# Editing a minibinder against DNA polymerase III subunit epsilon

The target is DNA polymerase III subunit epsilon: MTIKQLAADMARFWLQDNAVIIDTETTGLGPTDEIVEISAIDCEGNVLLDTLVHPVGEISPEAQAVHHITEDQLADAPYFNHVLPDLQGITHNRTVVMFNSAFDARLIMQSARIHGFPGPRISPHCAMVNYARFHGEWDHQRDRYRWQSLEKAAAQMGVQVDGNAHRALTDCRTTLALIQAMAAFRPVAA

The starting binder has 66 residues: DPKSLYDFENWDRIAELVEELEEAKEENGDTSGAQESFKELKEEFIEKGNYALAKKIEKIADEYFQ

Predicted structure:
Amino acid sequence: MTIKQLAADMARFWLQDNAVIIDTETTGLGPTDEIVEISAIDCEGNVLLDTLVHPVGEISPEAQAVHHITEDQLADAPYFNHVLPDLQGITHNRTVVMFNSAFDARLIMQSARIHGFPGPRISPHCAMVNYARFHGEWDHQRDRYRWQSLEKAAAQMGVQVDGNAHRALTDCRTTLALIQAMAAFRPVAA
Amino acid sequence: DPKSLYDFENWDRIAELVEELEEAKEENGDTSGAQESFKELKEEFIEKGNYALAKKIEKIADEYFQ
Repeated sequence: MTIKQLAADMARFWLQDNAVIIDTETTGLGPTDEIVEISAIDCEGNVLLDTLVHPVGEISPEAQAVHHITEDQLADAPYFNHVLPDLQGITHNRTVVMFNSAFDARLIMQSARIHGFPGPRISPHCAMVNYARFHGEWDHQRDRYRWQSLEKAAAQMGVQVDGNAHRALTDCRTTLALIQAMAAFRPVAA
Repeated sequence: DPKSLYDFENWDRIAELVEELEEAKEENGDTSGAQESFKELKEEFIEKGNYALAKKIEKIADEYFQ
């Protein structure tokens, strides 16, 4: 069994378990940054959550350049504490997948904390790490498989991006298509 | 318990051992360190009562070390 096959098996499990795929957009990358958009789909493509989130702080210029979400678009959006019950409900006893789980999970916890709440108890699976193993490009400087951006992974696997890249729902759908592409890999029969 | 088989932390540990094995094969062909690591991880899962993961490790080891 190769590392590529191992990664394909994990992707197949995510589909079989009908995992919840979550993606976020944020005010920035730092320890005081927060979510401005969160979306979740299941592996059948059903939208479970898709909302803008009104941040307490400001969006960094760098973040806005990526997702193009403006403060005007957020004016009527709920604050994250009003989103938390829905997020808890859709993740309860479910396998959760995020493309870069360490980042998105941290931002979920930070956003909950700003409103005085514990974050939901999520132990997410990382599609970026799994895809790096599937893709198989070794990074000798870091002693790991080289992480690929979602955009690069989609291009490498011939996955069509349906909608605006770097928006949460679009990126959930791209992540699902990437998972499906990995799961379709079949070893040569012995 | 099929979710325990695919717990990402445990899966990540198995993937790291497979990576170590593949790297050892490419660098000098000496896989004895990786073989010991597979044995230790299998024994850990047996001790914890996770026989499904221990069986998965054994199957992977059989494919690599035949």

The site is largely helical. It includes the target's hydrophobic Met1, Ile3, Leu6, Met10 and Phe13, along with its charged Asp9, Asp17 and Arg133. The binder meets it with an N-terminal loop and its first and third helices.

Every structure and outcome here is a computed prediction, untested by experiment. Each variant is made from the best design so far, called the template, and compared with it.

## The N-terminal loop and the start of helix 1

The first variant is K3R/Y64R. The binder's Lys3 forms a salt bridge with target Asp17 and a hydrogen bond to the backbone of target Asn93. Its Tyr64, in helix 3, rests against target Met1 and hydrogen-bonds to that residue's backbone. In predicted binding, the advantage goes to the template. The variant cannot be placed reliably on the target, and neither edit can be blamed alone.

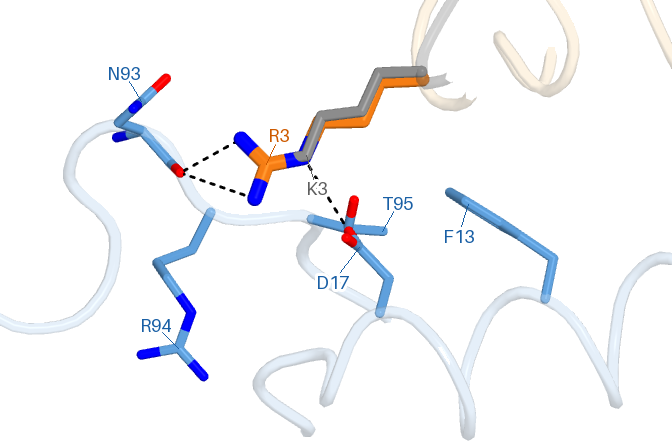
K3R, with the old side chain in gray, the new one in orange, and target residues including Phe13, Asp17 and Asn93 in blue. Here and below, any dashes link polar atoms that lie close in one sampled model; the text follows the consensus of the predictions, so the two can differ.

F8P replaces a helix 1 phenylalanine that touches target Met10, Trp14, His125, Cys126 and Val129. In this variant, the modelled bond with the target is stronger, so it becomes the template. Pro8 touches only His125, and the binder also loses Lys3's hydrogen bond and a salt bridge from its Glu19 to target Arg133. The contacts don't explain the gain, though proline often suits the start of a helix and may steady this one.

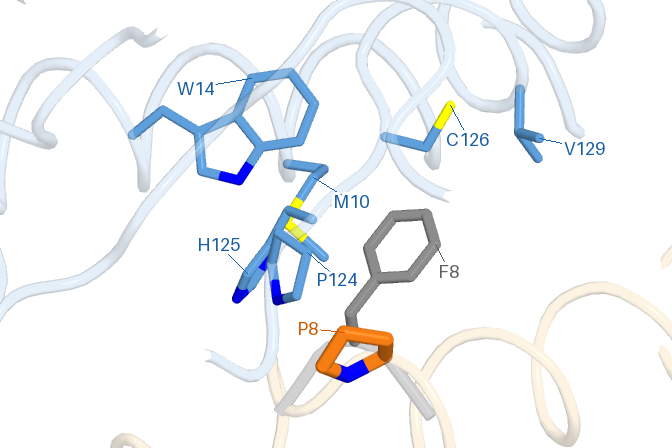
F8P beside target Met10, Trp14, Pro124, His125, Cys126 and Val129.

K3R now comes alone, replacing the lysine paired with target Asp17. This form is predicted to grip less tightly and is dropped. Arg3 keeps the salt bridge, leans on target Phe13 and hydrogen-bonds to target Thr95, so its contacts offer no reason for the loss.

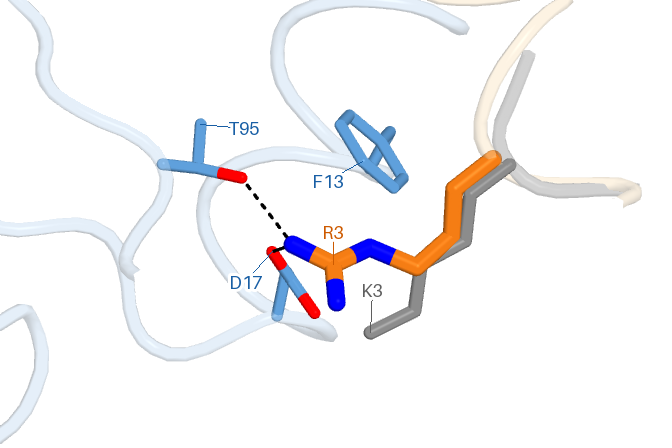
K3R beside target Phe13, Asp17 and Thr95.

D7A changes a binder loop aspartate that has no lasting contact with the target. The modelled interface is plausibly far less stable, and the template stays. No dependable binding position emerges. An aspartate just before a helix can cap it, so Asp7 may support the binder's own shape.

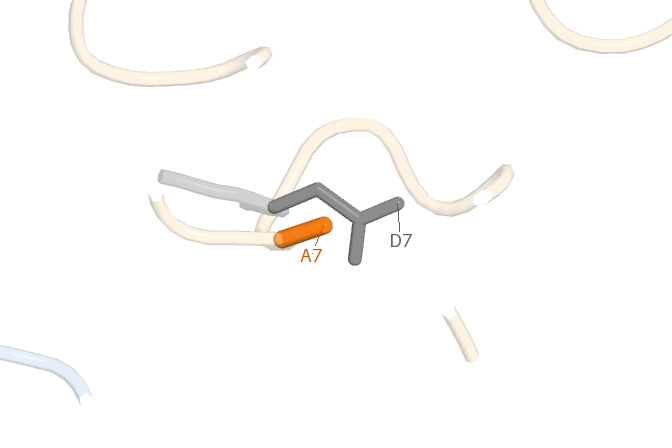
D7A, with no target residue near enough to draw.

P2L alters another loop residue without a steady target partner. The variant's predicted grip loosens sharply, so Pro2 stays. The placement of the binder becomes uncertain, perhaps because proline's rigidity helps to organize the loop.

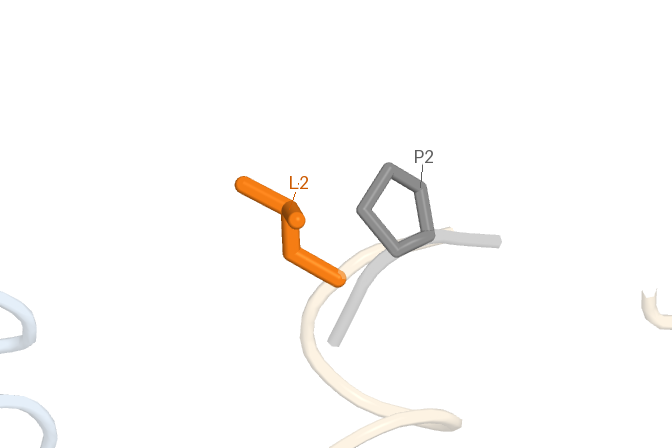
P2L, with no target residue close enough to show.

## Around target Leu6, Met10 and Arg133

I14V shortens a helix 1 side chain that lies against target Leu6. The edit is computed to destabilize the complex greatly and is discarded. Valine's contacts can't be read with confidence, but it may be too short to fill the space beside Leu6.

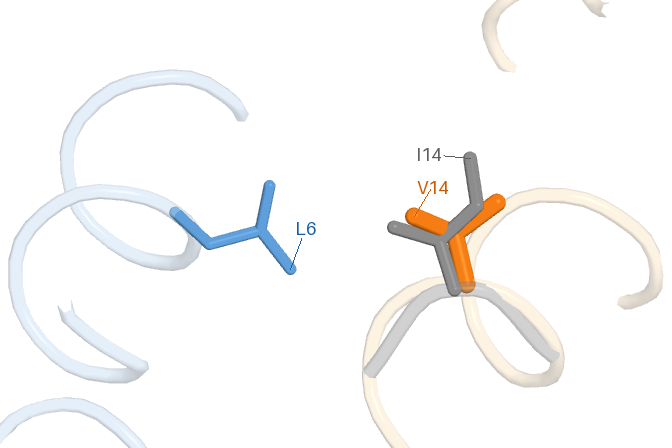
I14V beside target Leu6.

Y6L removes the binder loop's aromatic ring from target Met10 and Phe13. On predicted binding, the template wins by a wide margin. The variant has no well-defined position, and a likely reason is that leucine cannot cover this hydrophobic patch as a broad, flat ring does.

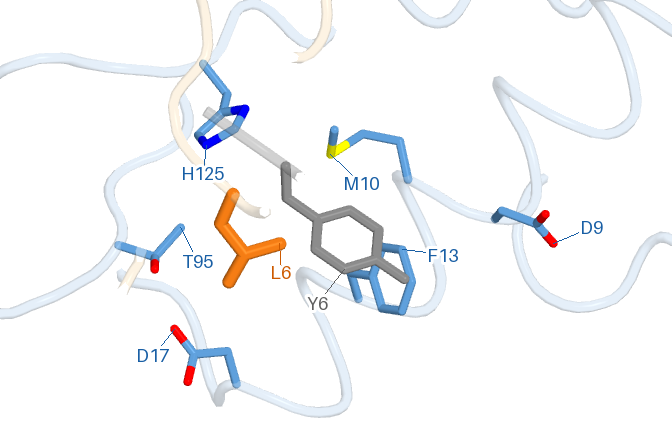
Y6L among target residues including Asp9, Met10 and Phe13.

D12E lengthens the binder aspartate that forms a salt bridge with target Arg133. Binding is expected to be weaker than in the template, which keeps Asp12. The variant's docking is unresolved. Since the charge is unchanged, side-chain length probably matters here.

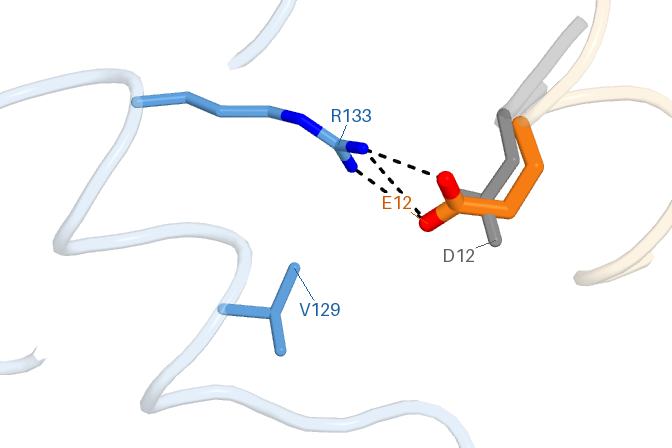
D12E beside target Val129 and Arg133.

## Facing the target's N-terminus

K56M edits a helix 3 lysine that only grazes target Met1 in the template. This form is predicted to grip far less tightly and is set aside. It yields no trustworthy contacts. Lys56 pairs with target Asp9 in the starting design, so its charge may still help, although the template's contacts don't show this.

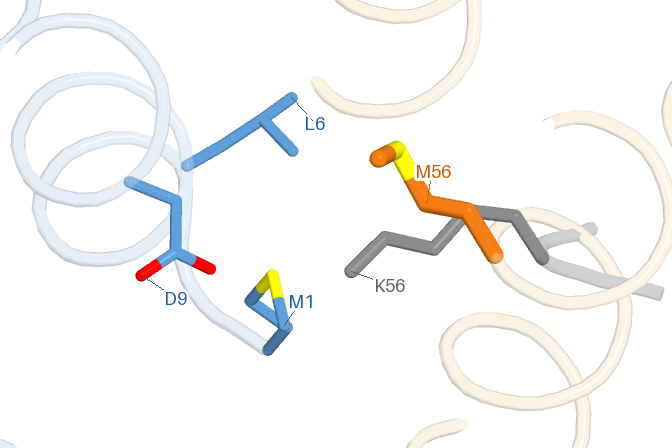
K56M beside target Met1, Leu6 and Asp9.

Y6A/K56W/I60V changes the binder's ring on target Met10 and Phe13, its lysine near target Met1, and its Ile60, which has no steady target contact. The computed interface is plausibly much less stable, and none of the edits is kept. The binder's placement is again unclear. The loss fits the earlier results at positions 6 and 56, but each edit's share is unknown.

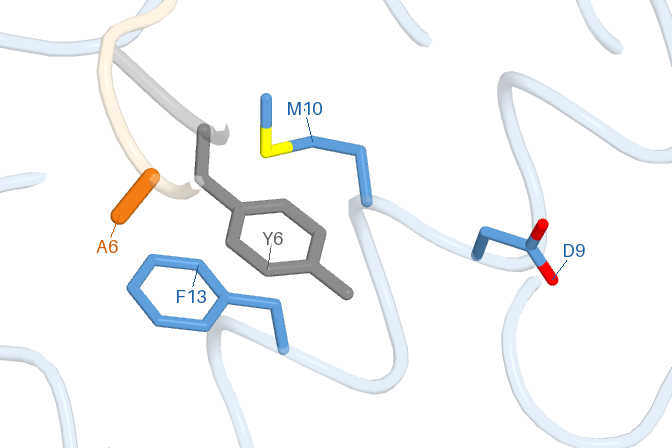
Y6A, with the variant laid onto the earlier design's pose, beside target Asp9, Met10 and Phe13.

E22I replaces a helix 1 glutamate that touches target Ile3 and hydrogen-bonds to its backbone. The modelled grip loosens greatly, and the template stands. No reliable arrangement appears, possibly because isoleucine's side chain cannot make that hydrogen bond.

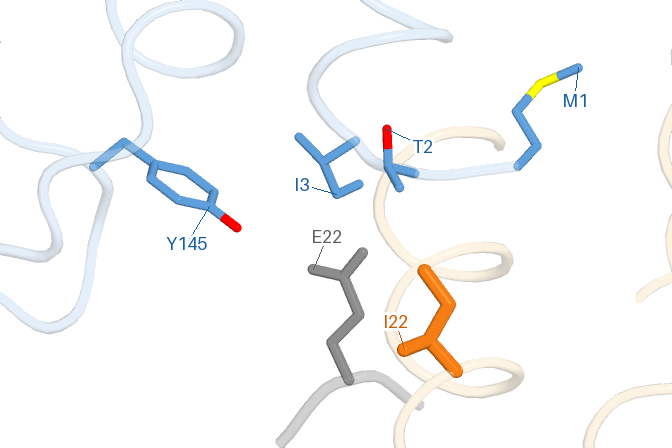
E22I beside target Met1, Thr2, Ile3 and Tyr145.

E22W swaps the same glutamate on target Ile3 for a large aromatic residue. The predicted outcome is a strongly destabilized complex, so Glu22 remains. Tryptophan's contacts are uncertain, but both replacements remove a negatively charged hydrogen-bond acceptor, which suggests that hydrophobic bulk is no substitute.

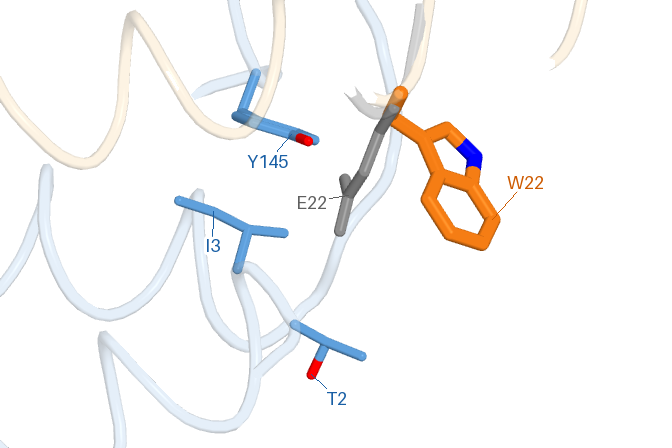
E22W, with the variant overlaid on the earlier design's pose, beside target Thr2, Ile3 and Tyr145.

## The middle of helix 1

A15V enlarges a binder alanine that sits against target Arg133. In predicted binding, the advantage goes to the variant, which becomes the template. Val15 has the same partner and may fit more snugly against the nonpolar stretch of the arginine's side chain.

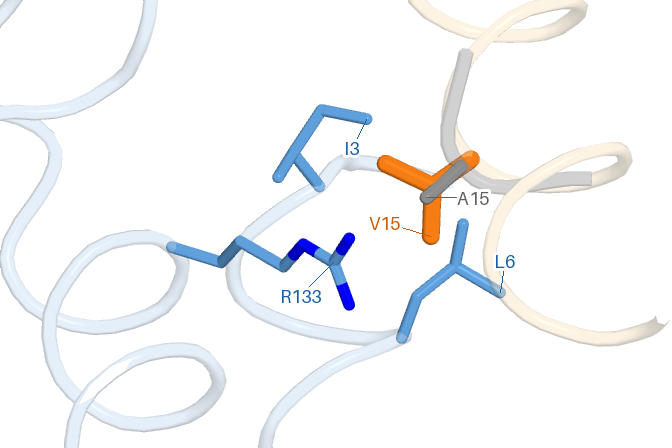
A15V beside target Ile3, Leu6 and Arg133.

E16N/A34V/L53G makes an edit in each binder helix, all at residues without steady target contacts. The modelled bond with the target is stronger, and all three edits carry forward. The new residues make no steady contacts either, so the gain is unexplained and can't be assigned to any one of them.

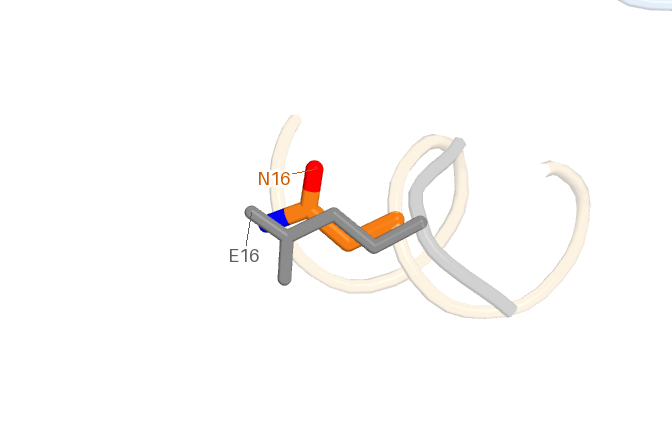
E16N, with no target residue near enough to draw.

E19I/Y64I replaces the binder's Glu19, which touches target Ile3, and its Tyr64, which lies on target Met1 and hydrogen-bonds to its backbone. This form is predicted to grip far more tightly and becomes the template. Ile19 reaches target Trp138 and Tyr145 as well as Ile3. Ile64 still touches Met1, though binder positions 63 and 64 both lose their hydrogen bonds to its backbone. Better hydrophobic packing plausibly outweighs that loss, but neither edit is tested alone.

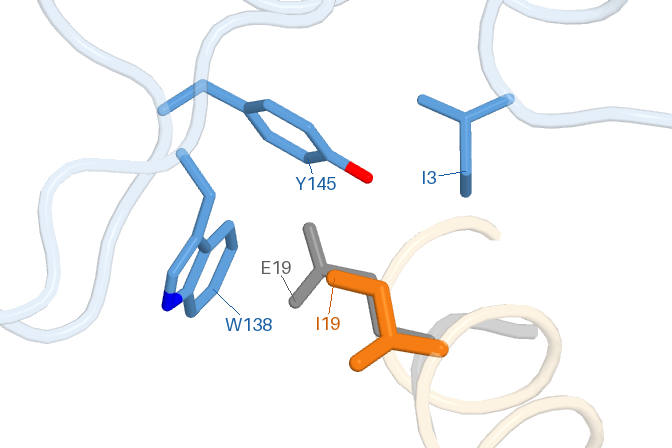
E19I beside target Ile3, Trp138 and Tyr145.

## The whole interface

The best design carries F8P/A15V/E16N/E19I/A34V/L53G/Y64I. Its interface is modelled with confidence, and it is predicted to bind far better than the starting binder.

Its sequence is: DPKSLYDPENWDRIVNLVIELEEAKEENGDTSGVQESFKELKEEFIEKGNYAGAKKIEKIADEIFQ

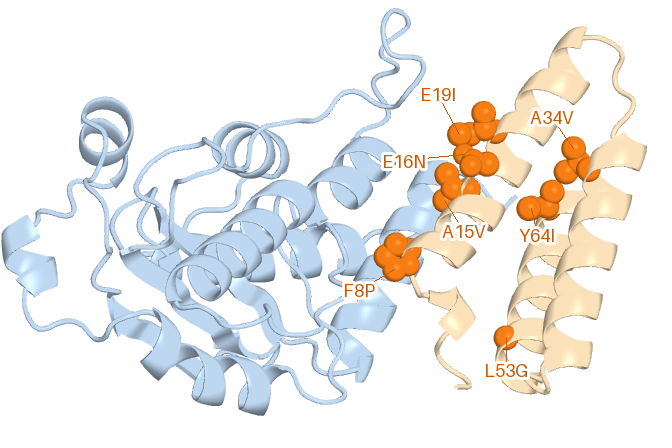
The final complex, with the target in pale blue, the binder in pale orange, and side chains that differ from the start as orange spheres.

The predictions favor a hydrophobic face on helix 1. The binder's Trp11, Ile14 and Val18 together cover target Ile3, Leu6 and Met10, its Val15 meets target Arg133, and its Ile19 extends to target Trp138 and Tyr145. The loop adds aromatic Tyr6 over target Met10 and Phe13, while helix 3 sets Ile60 and Ile64 against target Met1. The evidence for Ile19 and Ile64 applies to them as a pair.

Around this face, the predictions favor matched charges: binder Lys3 with target Asp17, binder Asp12 with target Arg133, and binder Lys56 with target Asp9. They also favor the binder's Pro2, Asp7 and Pro8, perhaps for local shape, and its Glu22, although that residue has no steady target contact in the final model.

The edits to avoid, on this computed evidence, are those that remove the ring at binder position 6, shorten Ile14, put hydrophobic residues at 22 or 56, or disturb Pro2 and Asp7. Even K3R and D12E, which preserve charge, are predicted to weaken binding.